Biochemist: The target is a bacterial SRPBCC domain-containing protein: MALSLLGRKNVHAELMIPAPAEAIWSVLTDAEGYQDWNPVFTSVTGEYRPGAKMAYLMRDKSGNETDVTASVAKLDEARELNQFGGIRGILTFDHHWLLEPVEGGIRVTQHEEYRGIGVWFWDPSWFKTAYERANEALRDRVLGNVEEETAP

The starting design is a 93-residue minibinder: DDDDEDDISQILRIFRRIFAPNPEEIEEAFQYLAKNPQAMMQFMNNLQRFKRLLERYAASGGSDAEDVEIAKAFIAMIDRLLARLRKLLAEAQ

Modelled complex:
């Protein structure tokens, strides 16, 4: 038995990007570039390294921004970026960018688990929508980069 | 716990923007807790820990006056939840 099983929610968003995993990864790990494409995380400070603390500005639909920090829990080149933050027992977020080869390209997934007593007072459904928008923006950024590199 | 205090400010600001308690979900959780004393104790311990973090944050002056008022509002809510949980625990035995 465990209280942690009572306080769990998650969101999941995925799409396919017809581009090499390395092209997607370079955008995901370019902290300074986030402000150019990501409509949800409009500023990123730090360097993506295992154990690093990254600082984000997160913008909601109303244009309000909130500071969010997360530690890089896993950095598996061109496969997975896992970040963890918050306060255990109260409210934590465990976010994954997953890159999986599929026919025609890469399935890009954002999956985030929320845990803690705070889950009972919080509806994370806005984050599903936000991550879907971020996935679409990522696709457009990646495809734009690929077109520039291969243009005649 | 310096990292916890920095994280509490961030959590308070996130909660303020997207705070959306679901009364049915909360009631279901309380009914489960009333039947599961170990889970009840753990949940109450986490509420008390959250309250202590918020109290330290508010006493420190926080980041600004608005964050302190948000912390005080959450402290009041936690006190109400603890009182209700204590009553449920007493009614169970």

How does it sit?

Structural biologist: Every structure and outcome here is computed, with no binding measured. The binder's helix 1 lies against target Val68, Ile87 and Trp122, and the following loop forms a backbone hydrogen bond with target Phe121. Helices 2 and 3 cover a hydrophobic patch around target Ile117 and Trp120.

Biochemist: What happens to the binder with lysine in place of Ala20 and histidine in place of Arg49?

Structural biologist: Computed binding goes down. In the loop, Lys20 keeps the backbone bond and adds a salt bridge to target Asp123. On helix 3, His49 rests against target Ile90 but loses arginine's hydrogen bond to the target's Arg88 backbone. Neither edit is kept.

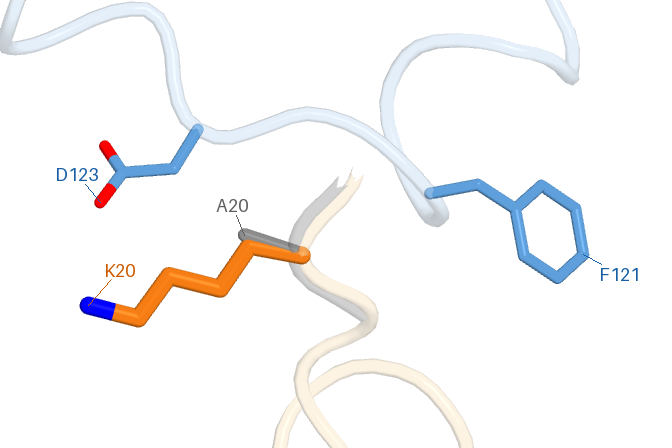
Lysine in place of Ala20 near target Phe121 and Asp123, with the old side chain gray, the new orange and target residues blue. Here and below, any dashes link polar atoms that lie close in one sampled model; the text goes by what most predictions agree on, which may be fewer bonds.

Biochemist: And histidine in place of Arg49 alone?

Structural biologist: It is predicted to bind far worse than the start. No reliable placement emerges, so I can only infer that the bond to target Arg88 matters in this design.

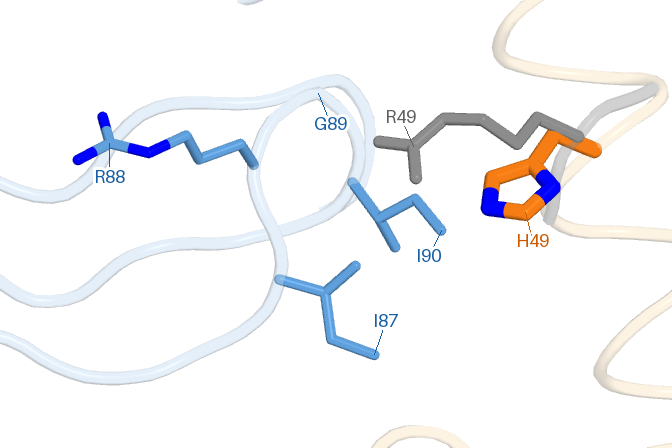
Histidine in place of Arg49, near target Arg88 and Ile90.

Biochemist: What about methionine in place of Phe43, on helix 3?

Structural biologist: The predicted effect is neutral. Flexible, nonpolar methionine retains the ring's contacts with target Ile117 and Trp120 while losing Leu3. The starting design remains the current lead.

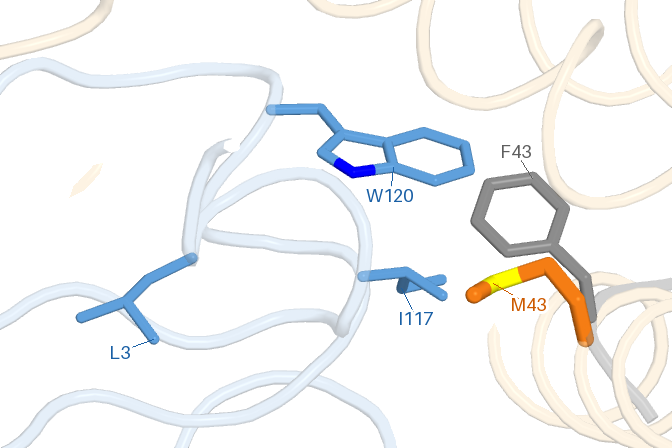
Methionine in place of Phe43, near target Leu3, Ile117 and Trp120.

Biochemist: And valine in place of Phe43?

Structural biologist: Computed binding goes up, making this the current lead. Valine keeps only the contact with target Trp120, but that tryptophan now also meets binder Ile26 and forms a backbone bond with binder Asn22. Binder Arg17 gains a salt bridge to target Asp60. A smaller side chain may let the binder settle better; the Asn22 bond alone seems insufficient, since it also appears with methionine.

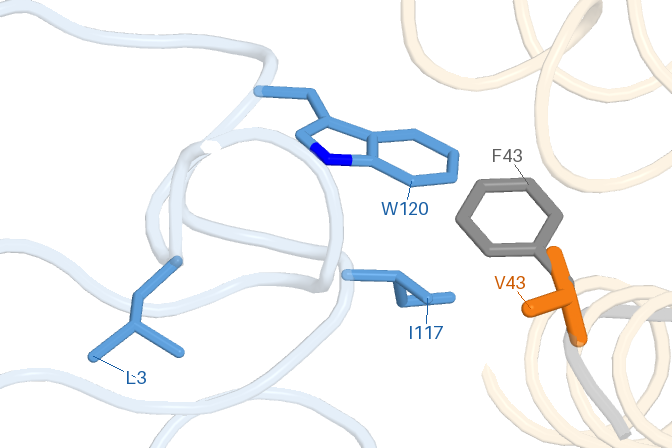
Valine in place of Phe43, near target Leu3, Ile117 and Trp120.

Biochemist: How about lysine in place of Arg13, on helix 1?

Structural biologist: Computed binding holds steady, and Arg13 stays. Lysine preserves the charge and leans on target Thr66, which arginine only grazes.

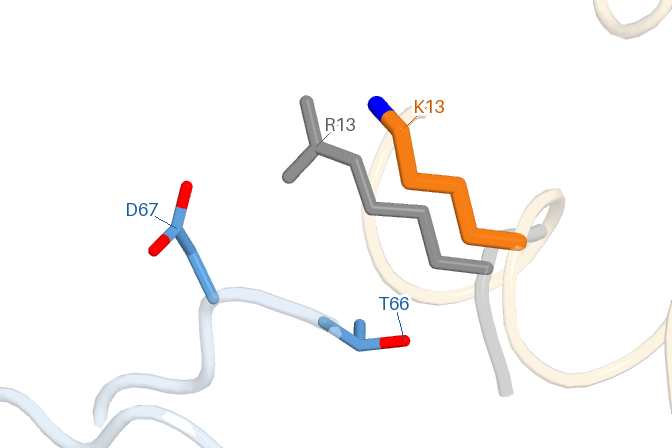
Lysine in place of Arg13, near target Thr66 and Asp67.

Biochemist: On that helix, what of asparagine in place of Asp4 with arginine in place of Ile8?

Structural biologist: The predicted effect is strongly negative, so both are dropped. Asn4 loses a faint contact with target Ile87, while Arg8 still lies against it. A charge may suit that hydrophobic spot poorly, but the edits aren't separated.

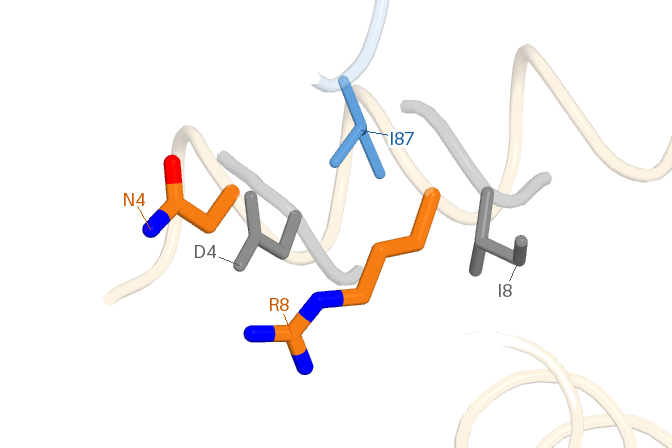
Arginine in place of Ile8 and asparagine in place of Asp4, near target Ile87.

Biochemist: Aspartate in place of Asn22, in the loop?

Structural biologist: It is predicted to bind about equally well. The backbone bond to target Trp120 fades to a glancing contact, suggesting that bond is dispensable. Asn22 stays.

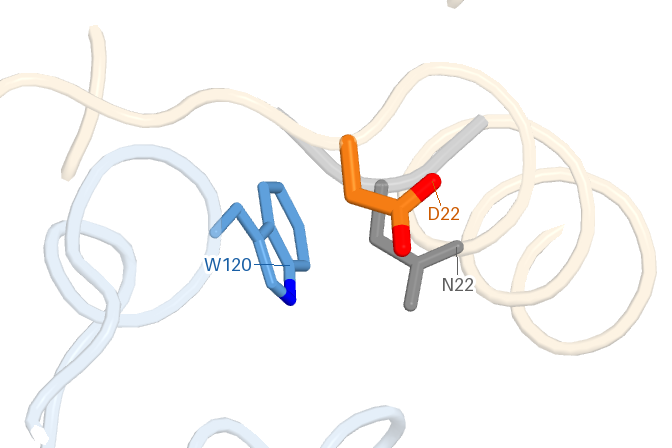
Aspartate in place of Asn22, near target Trp120.

Biochemist: What about phenylalanine in place of Ile11 and histidine in place of Leu33?

Structural biologist: The pair is predicted to weaken binding and isn't kept. On helix 1, Ile11 nestles among target Ile87, Leu91 and Phe93; the bulkier ring loses Phe93, perhaps through poor fit. On helix 2, His33 engages target Leu6 and Trp120 more than leucine does. Either edit could be responsible.

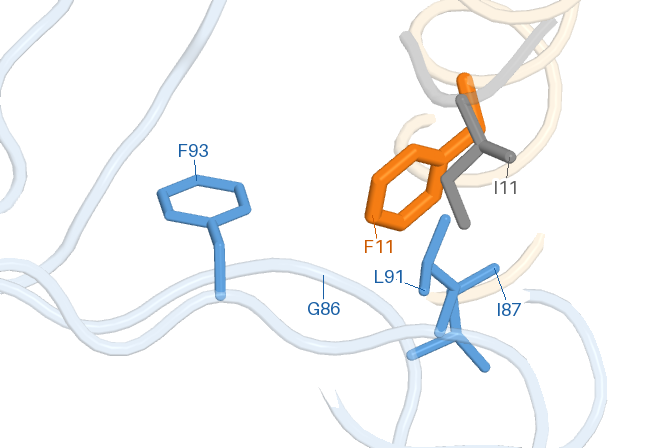
Phenylalanine in place of Ile11, near target Ile87, Leu91 and Phe93.

Biochemist: And arginine in place of Ile26, on helix 2?

Structural biologist: Computed binding goes down sharply, so Ile26 stays. Isoleucine sits against target Trp120, whereas the arginine design has no dependable placement. That aromatic surface probably accommodates a long, charged side chain badly.

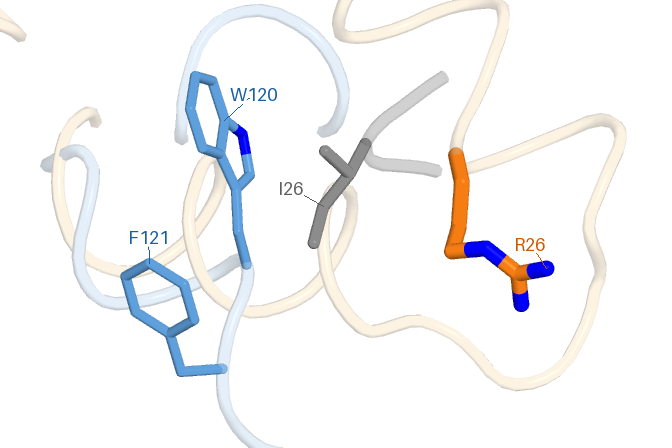
Arginine in place of Ile26, overlaid on the earlier pose, near target Trp120 and Phe121.

Biochemist: What about leucine in place of Ile11 and serine in place of Ile18?

Structural biologist: This design is predicted to bind better and becomes the current lead. Leu11 preserves the contacts with target Ile87, Leu91 and Phe93. In the loop, Ser18 trades contacts with target Trp122, Trp126 and Phe127 for a backbone hydrogen bond with Asp123. A small residue may let the backbones approach, though the credit belongs to the pair.

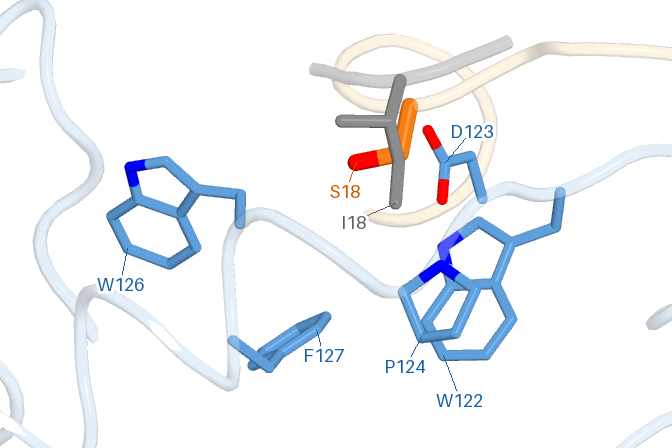
Serine in place of Ile18, near target Trp122, Asp123, Trp126 and Phe127.

Biochemist: How does histidine in place of Arg49 fare in this background?

Structural biologist: Computed binding is essentially unchanged, and Arg49 stays. Histidine loses the bond to target Arg88 but still meets Ile90. The same edit is costly in the starting design, so the interface may now depend less on that bond.

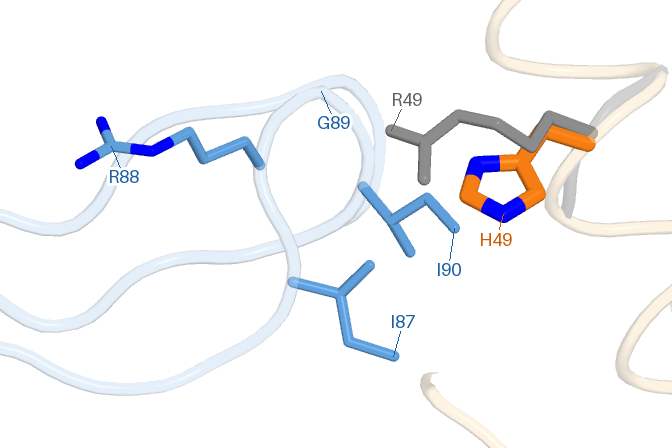
Histidine in place of Arg49, near target Arg88 and Ile90.

Biochemist: Leucine in place of Phe19, with glycine in place of Asn46?

Structural biologist: The predicted effect is negative, and neither carries forward. Loop residue Leu19 still meets target Phe121, while Gly46 loses asparagine's contact with target Gly89. Glycine may loosen helix 3, or leucine may replace the ring imperfectly.

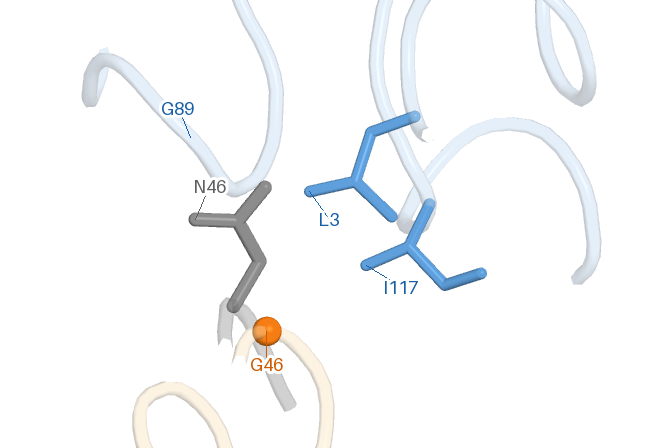
Glycine in place of Asn46, near target Leu3, Gly89 and Ile117.

Biochemist: And asparagine in place of both Ile8 and Phe74?

Structural biologist: Predicted binding stays level, so the current lead stands. Asn8 leaves target Ile87 and hydrogen-bonds to Thr69, while binder Gln10 loses its bond to that threonine's backbone. On helix 4, Asn74 largely withdraws from target Phe121, which binder Phe15 and Phe50 now reach. Gains and losses may cancel.

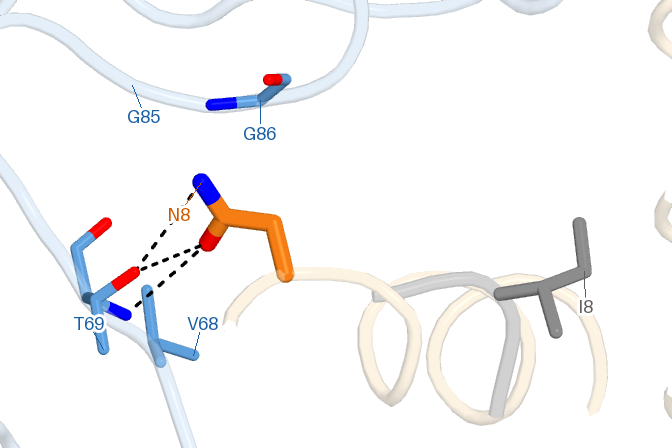
Asparagine in place of Ile8, with the old binder overlaid on the new pose, near target Thr69 and Gly86.

Biochemist: What of tyrosine in place of Arg17 and glutamine in place of Arg49?

Structural biologist: Computed binding hardly moves, and neither is adopted. On helix 1, Tyr17 lies against target Asp60 and Asn64 without the salt bridge. Gln49 keeps target Ile90 but loses the Arg88 bond. Neither arginine appears essential here.

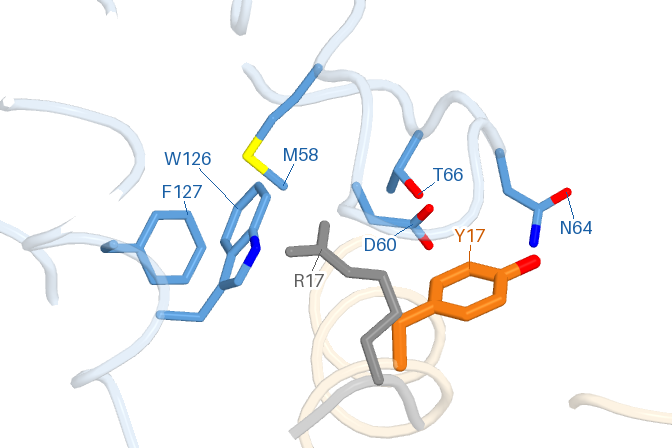
Tyrosine in place of Arg17, near target Asp60, Asn64 and Trp126.

Biochemist: Threonine in place of Asp7, with alanine in place of Arg17?

Structural biologist: Together they are predicted to strengthen binding, and both join the current lead. On helix 1, Thr7 reaches target Gly86 as well as Ile87. Ala17 still touches target Asp60 but gives up the salt bridge and Trp126, while binder Ile14 gains a hydrogen bond from its backbone to target Trp122. Shedding charge and bulk may seat the helix better, though neither edit is isolated.

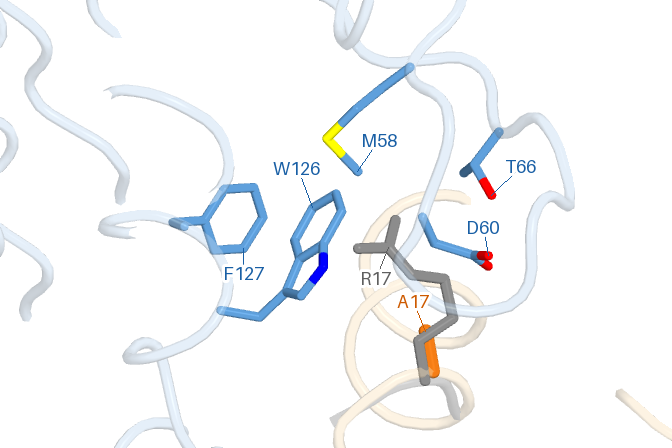
Alanine in place of Arg17, near target Asp60 and Trp126.

Biochemist: How about glutamate in place of Asp4 and threonine in place of Leu81?

Structural biologist: That design is predicted to bind worse and is set aside. Glu4 has less contact with target Ile87 than aspartate does. On helix 4, Thr81 only skims target Phe121, and binder Phe74 loses it too. Uncovering that ring may contribute.

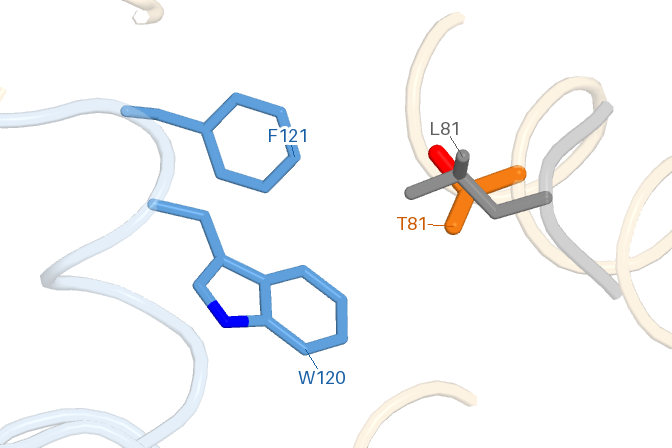
Threonine in place of Leu81, near target Trp120 and Phe121.

Biochemist: And lysine in place of Ala20 with glutamate in place of Ala39?

Structural biologist: No real change is predicted, so both alanines stay. Lys20 again adds a salt bridge to target Asp123, but binder Pro21 loses target Phe121. On helix 3, Glu39 makes only a faint new contact with target Ala2 and Leu3.

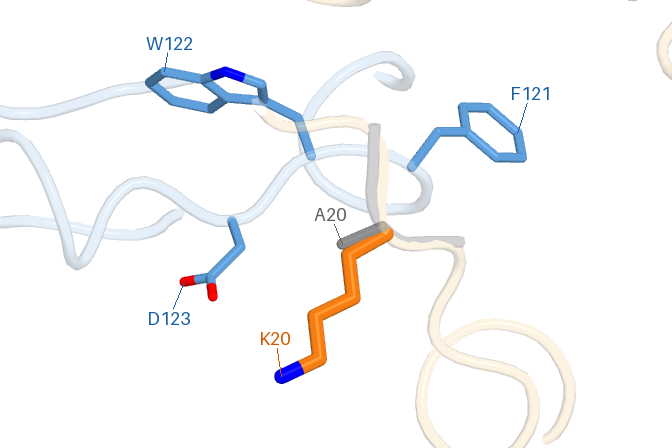
Lysine in place of Ala20, near target Phe121 and Asp123.

Biochemist: Valine in place of Ile75, on helix 4?

Structural biologist: The predicted effect is neutral, and Ile75 stays. Neither side chain consistently reaches the target.

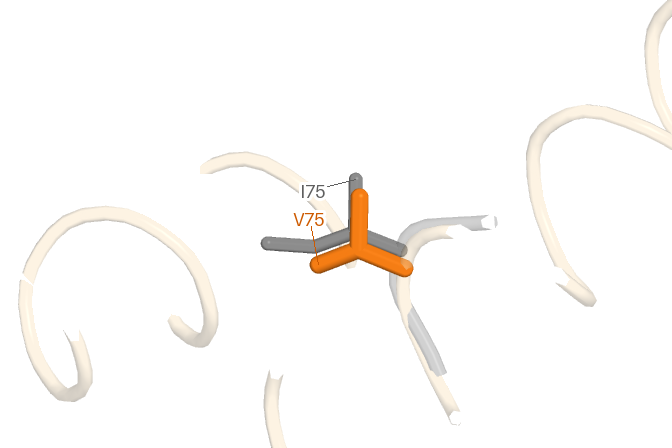
Valine in place of Ile75, with no target residue close enough to draw.

Biochemist: Which design comes out best overall?

Structural biologist: The current lead, carrying Thr7, Leu11, Ala17, Ser18 and Val43. It is predicted to bind far better than the start, with a confidently modelled interface.

Its sequence is: DDDDEDTISQLLRIFRASFAPNPEEIEEAFQYLAKNPQAMMQVMNNLQRFKRLLERYAASGGSDAEDVEIAKAFIAMIDRLLARLRKLLAEAQ

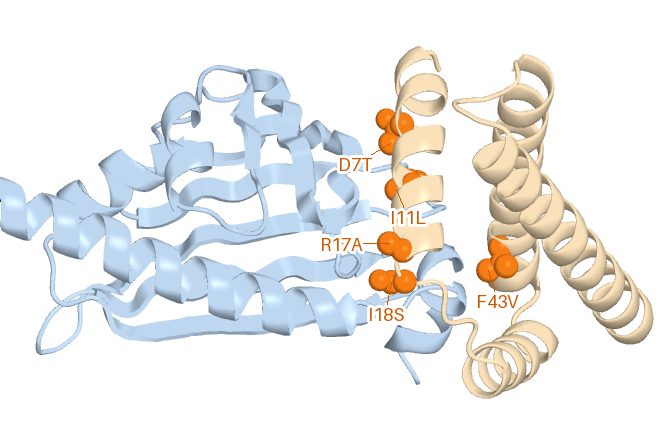
The final complex, with the target pale blue, the binder pale orange and side chains that differ from the start as orange spheres.

Biochemist: So what does this target want from a binder?

Structural biologist: The predictions favor nonpolar cover for two patches. Binder Ile8, Leu11, Ile14 and Phe15 cover target Ile87, Leu91, Phe93 and Trp122. Binder Phe19, Ile26, Val43, Leu47, Phe50 and Leu81 surround target Ile117, Trp120 and Phe121. Backbone hydrogen bonds from binder residues 18, 20 and 22 align the loop, and binder Gln10 bonds to target Thr69.

On the binder, they favor aliphatic side chains at 11 and 26, compact valine at 43, and small uncharged residues at 7, 17 and 18, although the evidence for 7, 11, 17 and 18 comes from paired edits. Salt bridges at 17 or 20 bring no clear predicted gain, and the need for Arg49 depends on the background. They argue against arginine at 26 and, less certainly because other edits accompany them, arginine at 8, phenylalanine at 11, glycine at 46 and threonine at 81.